# Shaping an antibody against an acyl carrier protein

One arginine on this actinomycete acyl carrier protein stood out in the starting complex: it reached from a helix into the antibody Fv, where glutamates met its charge and aromatic rings lay against it. All structures and binding changes here were computed from predicted interfaces rather than measured.

Target: MNQTQQPSPSRTDGTDGPAGGHPAGGRPTAGAVTGWVLAFLAELLDVSPDEIDPATPLDELGVDSATVLVMCAGLAAEFGIPVRPRDVLDHFTADAVGEHLSAPLPAGV

Starting antibody: VH: EVTLKESGPALVKPTQTLTLTCTFSGFSLTTKDIEVGWIRQPPGKALEWLANIHYNDKKYYNPSLKNRLTISKDTSKNQVVLTMTNMDPVDTATYYCARDDYGAFDVWGQGTMVTVSS VL: DIQMTQSPSSLSASVGDRVTITCLASEDISYVLAWYQQKPGKAPKLLIYAASSLQSGVPSRFSGSGSGTDYTLTISSLQPEDFATYYCQQFSLEPFTFGGGTKVEIK

Folding the sequences together gives this model.
């Protein structure tokens, strides 16, 4: 579970939207984050990640407050990004966490 | 351009209630994940976080001061108000409001000095 | 409460020196840490957010690093305008506590 937690300090210099979607460019992609969350839930539930609907509310999958803390530490370690309990609690599906933590630039720019 | 400005009394007496208003422009406290917070700094001392208010009206207080603090917002005026009861000379400080954008205070007001003395 | 222990409390250095300032959190804060610069009579200015991300408009001689409980601000080549007090702040759990500050004086 705990893979190498190498921060990715590099960024694109582009002014267009998110940093090109390349993980080494600093921000993880939404797909990478969602995938990590599904793998975490799959291990928690002893199922395949493919059996988990990424739109299911996390509390329906057994995620409680203690589990959220473990997720935050794991996401931060995996992607080298800050993850607060609010980042999971306010975006309470695997897809929503993925979209949120991929960090969009200001909308409409 | 994003700006914040603190307003309120420069002098209050012990036991009085302090009311500070943060007026901001260049953003709205209706934008997702934006908060406005209050921080104080006694002369020559470190910064101390007081309270935050979230765009969805969730409120967060420093627990060491929670019985004395109330934070509120008026979205139509782009204002956040902090009220602090039972002021004491140890509360003498510069009070700042600041925008919290993704877990950092990225823009600060200039601060307002509040002196608590008889 | 998460305690932030910042060191040193003060230092003196020459222009061109490499300066490091550390913050130790009493609990894992998962990179949710900011660094600020404060000049006398002025409000703090954000330098680094998310432990290592440089705020727009901040010179590249400033960098942040660390993980878990241990975080560092580095100034790679100190300039005269870097005379200031520096603070860390964690944003993981309320209260969002600050370090005690590090006053940097230029020799």
């Amino acid at each position: 579970m705990n893979q190498t937690q190498q921060p990715s300090p590099s960024r694109t210099d582009g002014t267009d939207g998110p940093a090109g979607g390349h993980p080494a460019g600093g921000r993880p992609t939404a797909g990478a984050v969602t995938g990590w969350v599904l793998a975490f839930l799959a291990e928690l539930l002893d199922v395949s990640p493919d059996e988990i609907d990424p739109a299911t509310p996390l509390d329906e999958l057994g995620v409680d407050s203690a589990t959220v803390l473990v997720m935050c530490a794991g996401l931060a370690a995996e992607f080298g990004i800050p993850v607060r309990p609010r980042d999971v609690l306010d975006h309470f599906t695997a897809d929503a966490v993925g979209e949120h933590l991929s960090a969009p630039l200001p909308a409409g720019v | 351009e994003v700006t914040l400005k603190e307003s309120g009394p420069a002098l209050v007496k012990p036991t009085q209630t302090l009311t500070l208003t943060c007026t901001f422009s260049g953003f709205s406290l209706t934008t997702k994940d934006i908060e406005v917070g209050w921080i104080r700094q006694p002369p020559g001392k470190a910064l101390e976080w007081l309270a935050n208010i979230h765009y969805n009206d969730k409120k967060y207080y420093n627990p060491s001061l929670k019985n004395r603090l109330t934070i509120s917002k008026d979205t139509s005026k782009n204002q956040v108000v902090l009220t602090m009861t039972n002021m004491d000379p140890v509360d003498t400080a510069t009070y700042y409001c600041a925008r919290d954008d993704y877990g950092a205070f990225d823009v600060w007001g200039q601060g307002t000095m509040v002196t608590v003395s008889s | 409460d998460i305690q932030m222990t910042q060191s040193p409390s003060s230092l003196s250095a020459s222009v061109g020196d490499r300066v490091t300032i550390t913050c130790l959190a009493s609990e894992d804060i998962s990179y949710v840490l900011a660094w600020y610069q404060q000049k006398p009579g002025k409000a703090p200015k954000l330098l680094i957010y998310a432990a290592s991300s440089l705020q727009s408009g901040v010179p590249s001689r400033f960098s942040g690093s660390g993980s878990g409980t241990d975080y560092t601000l580095t100034i790679s080549s100190l300039q005269p305008e870097d005379f200031a007090t520096y603070y860390c702040q964690q944003f993981s759990l309320e209260p969002f506590t600050f370090g005690g500050g590090t006053k940097v004086e230029i020799k």

That arginine was R86. Target residues carry no prefix, while H: and L: mark the antibody's heavy and light chains, each numbered sequentially. Every candidate was built on the baseline, the best design so far.

## H:D100→E + L:Y31→L

The H:D100→E + L:Y31→L candidate was predicted to bind more strongly than the start and became the baseline. L:Y31 had rested on A76; in a shifted pose, leucine also reached G80, I81 and P82, while L:S30 gained a backbone hydrogen bond with V83. Either acid at H:100 only grazed R84. Leucine may fit this loop better, but neither replacement was tested alone here.

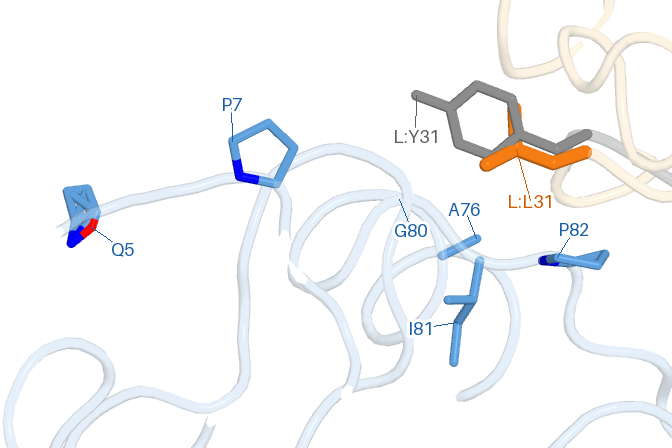
L:Y31→L, with the old side chain gray, the new one orange, and target residues including A76, G80, I81 and P82 blue. Dashes in these pictures mark polar contacts in a single prediction; only those that persist from model to model count as bonds in the text.

## L:F91→L

In predicted binding, L:F91→L made the antibody superior to the baseline, and it was kept. Phenylalanine had only brushed R84. With leucine, the pose adjusted and the residue's backbone hydrogen-bonded to R84. Any side-chain effect was probably indirect, perhaps relief from a bulky ring.

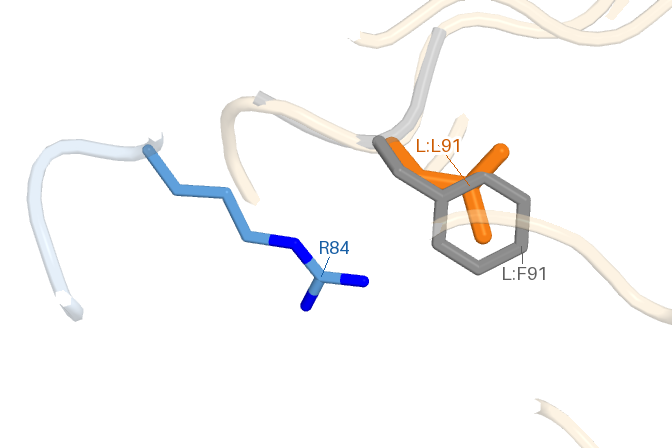
L:F91→L beside target R84, with the old binder laid onto the new pose.

## H:F27→S + L:V32→D

With H:F27→S + L:V32→D installed, the antibody was expected to be a far poorer binder, so the baseline stood. H:F27 had no consistent target contact, but L:V32 had nestled against P82, V83 and R84. Burying a charge there could be costly, though no reliable pose emerged and either replacement might be responsible.

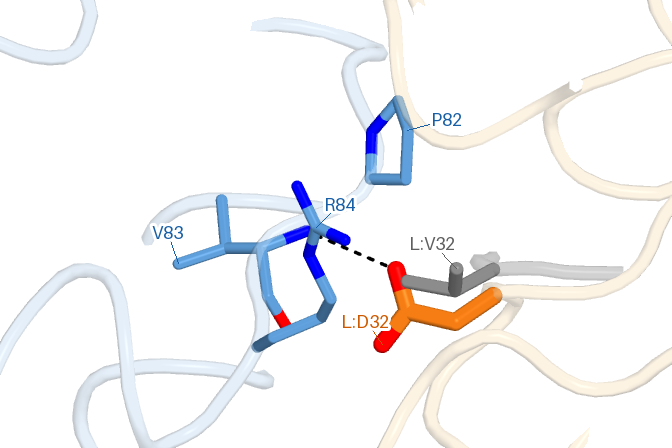
L:V32→D with target P82, V83 and R84.

## H:Y60→Q + L:S53→N

H:Y60→Q + L:S53→N made modelled binding much weaker and was dropped. H:Y60 had lain against R86, whereas L:S53 had no lasting partner. Aromatic rings suit arginine's flat charged group, so losing tyrosine is a plausible cause, but the changes came together and the complex could not be placed with confidence.

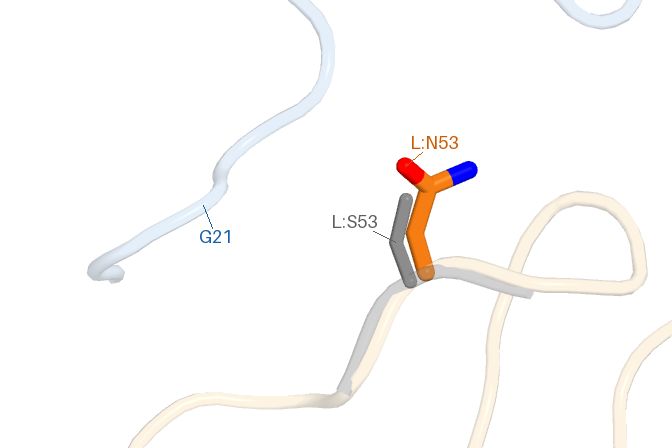
L:S53→N near target G21, with the variant laid onto the earlier pose.

## L:L31→F

For L:L31→F, computed binding deteriorated relative to the baseline, and leucine stayed. Phenylalanine kept A76 but lost G80, I81 and P82. As the pose moved, L:S30 lost its C72 contact and its bond to V83, and L:V32 also left V83. The ring seemed a poor match for this loop.

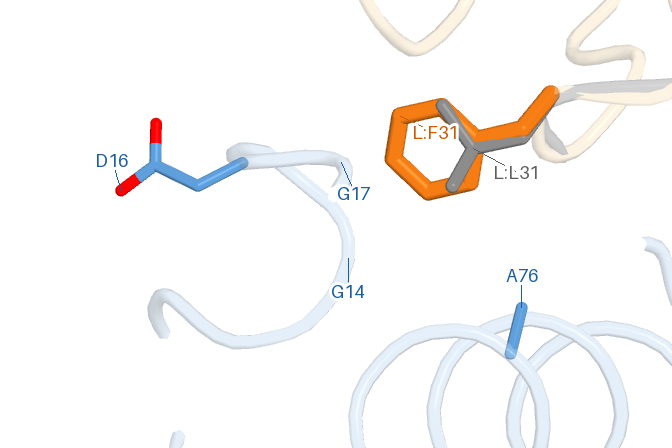
L:L31→F with target G14, D16, G17 and A76, the old binder overlaid on the new pose.

## L:L31→W

The L:L31→W candidate was predicted to bind less strongly than the baseline and was set aside. Tryptophan held none of leucine's contacts, and the neighbouring links to C72 and V83 vanished again. The shifted pose added an H:Y60 hydrogen bond to D90 but brought H:K32 near the similarly positive R27. Bulk again looked like the problem.

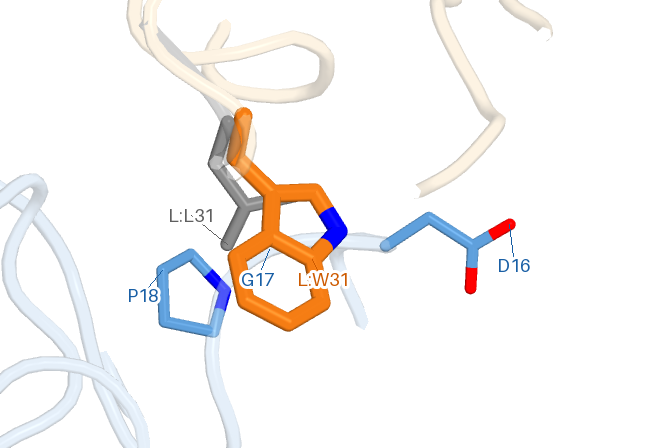
L:L31→W with target D16, G17 and P18, the old binder overlaid on the new pose.

## L:S30→Y

In modelled binding, L:S30→Y left the antibody inferior to the baseline, so serine remained. Tyrosine preserved the C72 contact and the backbone bond with V83, but traded a hydrogen bond to A73's backbone for simple packing. The pose shifted, separating L:L31 from A76 and L:V32 from V83, perhaps to make room for the ring.

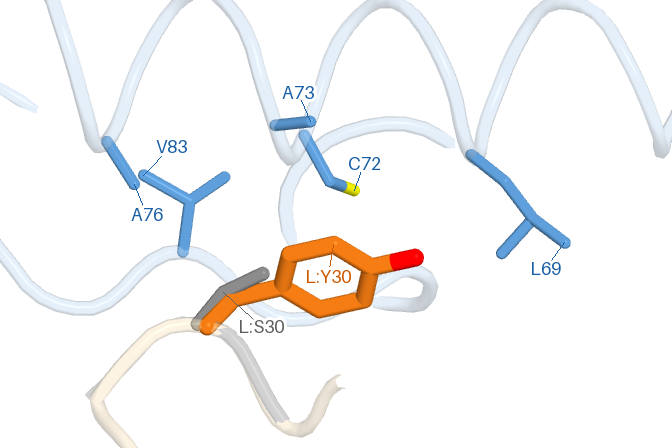
L:S30→Y with target C72, A73, A76 and V83, the old binder overlaid on the new pose.

## H:G103→V

With H:G103→V installed, the antibody was expected to be a superior binder, and it became the baseline. Glycine had scarcely reached R84; valine pressed against both P82 and R84. That added nonpolar surface apparently outweighed the hydrogen bond from H:Y102 to P82's backbone, which was lost as the pose moved.

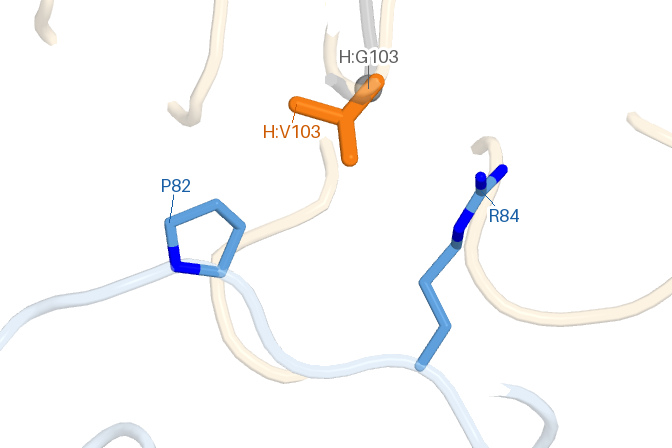
H:G103→V with target P82 and R84.

## L:S30→Y alongside H:V103

On the updated baseline, L:S30→Y made predicted binding weaker and was again discarded. Serine now hydrogen-bonded to the backbones of C72 and A73. Tyrosine touched both without those bonds, and L:V32 lost V83. A small hydroxyl side chain seemed better suited to this close approach to the helix.

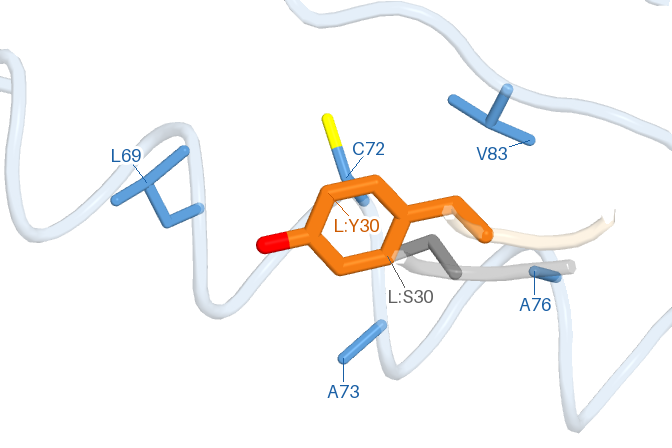
L:S30→Y with target L69, C72, A73, A76 and V83.

## L:L31→Y + L:V32→I

For L:L31→Y + L:V32→I, computed binding deteriorated sharply, and the baseline held. Tyrosine abandoned leucine's patch and merely skimmed Q6 and P7, while isoleucine kept P82 and R84 but lost V83. In the altered pose, H:Y102 gained bonds to R84 and D87, but H:V103 left R84 and L:S30 left C72 and A73. Together, the larger side chains may have crowded the loop.

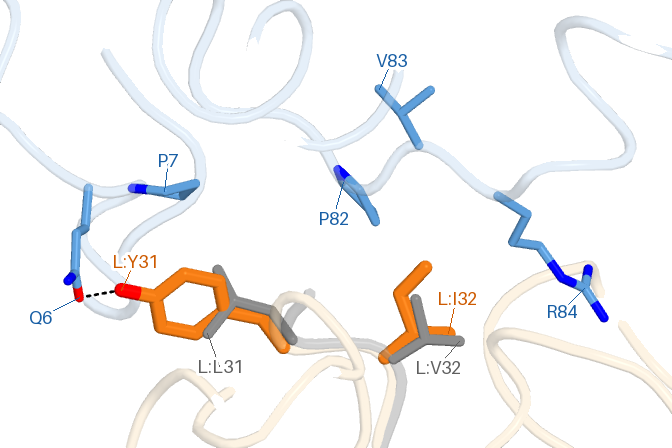
L:L31→Y + L:V32→I with target Q6, P7, P82, V83 and R84, the old binder overlaid on the new pose.

## L:L93→G

The L:L93→G candidate was predicted to bind less strongly than the baseline and was not kept. Leucine had covered P85, whereas glycine made no consistent contact. The likely cost was the lost nonpolar packing against the proline ring.

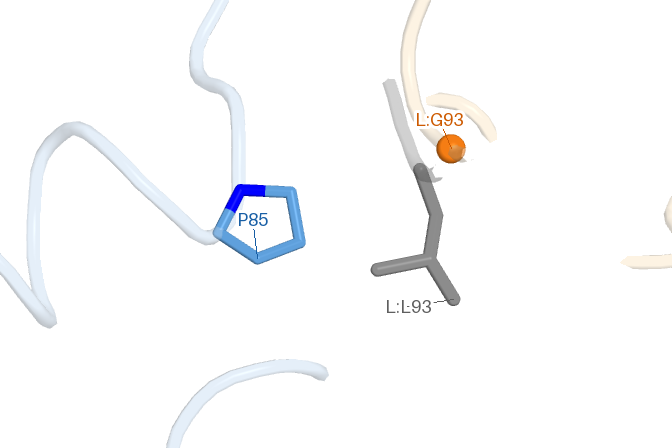
L:L93→G beside target P85.

## H:D101→Y + L:S92→F

In predicted binding, H:D101→Y + L:S92→F made the antibody superior to the baseline, and both were carried forward. At H:101, contact with V109 gave way to packing on P106 and a hydrogen bond to its backbone. L:S92 had only grazed R84 and P85, but phenylalanine spread across L69, C72, V83, R84 and P85, a largely nonpolar patch. Either ring, or both, could explain the gain.

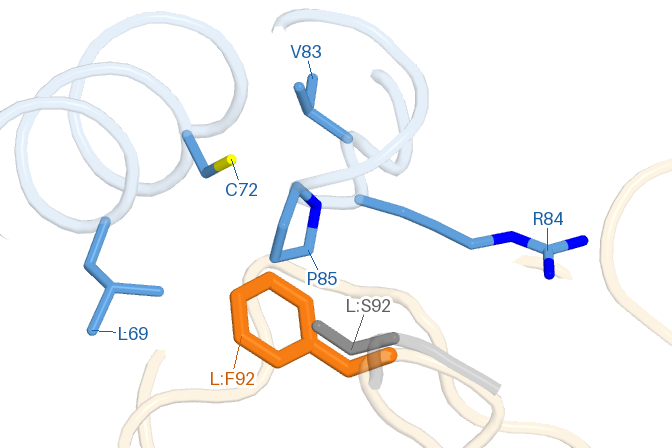
L:S92→F with target L69, C72, V83, R84 and P85.

## L:F92→M

With L:F92→M installed, the antibody was expected to be an inferior binder, so phenylalanine stayed. Methionine retained C72, R84 and P85 but missed L69 and V83. This suggested that a broad, rigid ring covered the patch better than a slim, flexible chain.

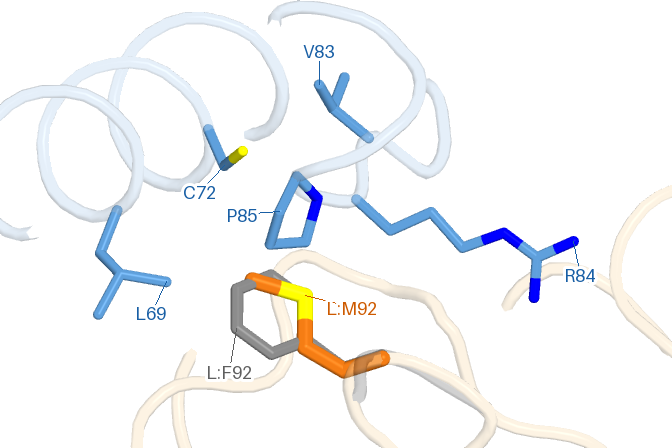
L:F92→M with target L69, C72, V83, R84 and P85.

## H:Y101→F + L:V32→E

H:Y101→F + L:V32→E made modelled binding far weaker and was rejected. Phenylalanine still touched P106 but lost the hydrogen bond. Glutamate kept valine's contacts, adding hydrogen bonds to the V83 and R84 backbones and a salt bridge with R84. However, it sat near the negative D87, and H:V103 lost R84. Repulsion and charge burial may have outweighed the new bonds, though the missing hydroxyl could also have mattered.

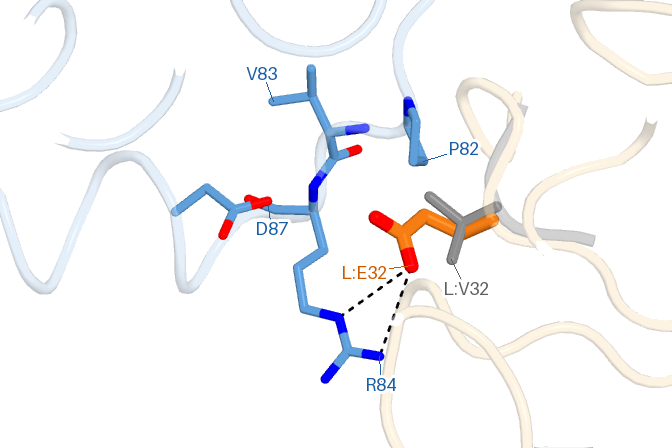
L:V32→E with target P82, V83, R84 and D87.

## L:L91→Q

For L:L91→Q, computed binding remained about the same, and the baseline kept leucine. The backbone hydrogen bond to R84 faded to a glancing touch, while H:Y102 picked up contact with R27. That bond therefore seemed dispensable, and removing the original ring may have counted for more.

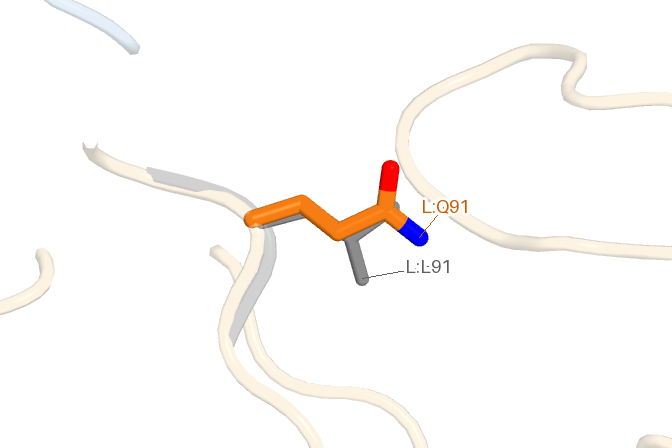
L:L91→Q, with no target residue close enough to draw.

## H:G26→T + L:A50→L

The H:G26→T + L:A50→L candidate was predicted to bind far less strongly than the baseline and was dropped. Threonine lost glycine's faint contact with V109, while leucine, like alanine, touched P82. The pose moved, gaining contacts with P106 and D90 but breaking the H:Y102 bond to R27 and the hold of L:S30 on C72 and A73. Extra bulk at either position might have displaced the antibody.

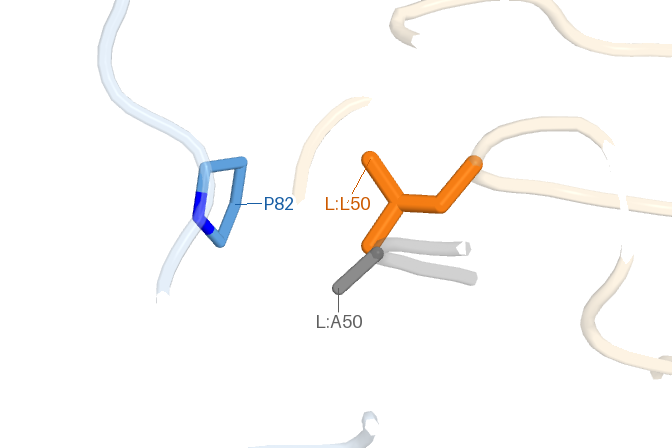
L:A50→L beside target P82.

## The resulting antibody

The best design combined H:D100→E + H:D101→Y + H:G103→V + L:Y31→L + L:F91→L + L:S92→F. It had a confidently modelled interface and was predicted to bind far better than the start.

Final sequence: VH: EVTLKESGPALVKPTQTLTLTCTFSGFSLTTKDIEVGWIRQPPGKALEWLANIHYNDKKYYNPSLKNRLTISKDTSKNQVVLTMTNMDPVDTATYYCAREYYVAFDVWGQGTMVTVSS VL: DIQMTQSPSSLSASVGDRVTITCLASEDISLVLAWYQQKPGKAPKLLIYAASSLQSGVPSRFSGSGSGTDYTLTISSLQPEDFATYYCQQLFLEPFTFGGGTKVEIK

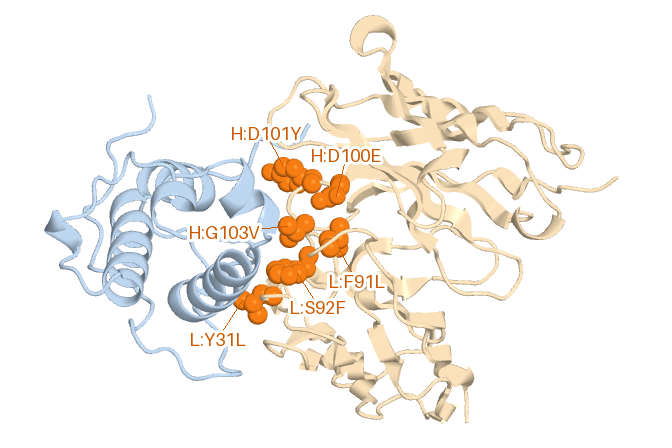
The whole final complex, with the target pale blue, the binder pale orange, and side chains that differ from the start as orange spheres.

## What this target wants

The predictions favored close nonpolar packing along G80 to P85: leucine at L:31 and L:93, valine at L:32 and H:103, and alanine at L:50. At L:92 they favored phenylalanine, which linked that stretch to L69 and C72. L:91 accepted leucine or glutamine.

Polar contacts framed this core. L:30 did best as a small serine bonding to the helix backbone. In the final model, H:E35 and L:E94 paired with R86 beside the H:Y60 ring, H:E100 paired with R84, and H:K58 with D90, while H:Y101 and H:Y102 hydrogen-bonded to P106 and R27, respectively. Those charged and aromatic residues were never tested singly.

The predictions argued against rings at L:30 or L:31 and against stripping the side chain from L:93. With less certainty, because the replacements were paired, they also disfavored an acid at L:32, extra bulk at L:50 and the loss of H:Y60. Added size tended to be favored where it covered more target surface while leaving L:S30, L:L31 and L:V32 seated.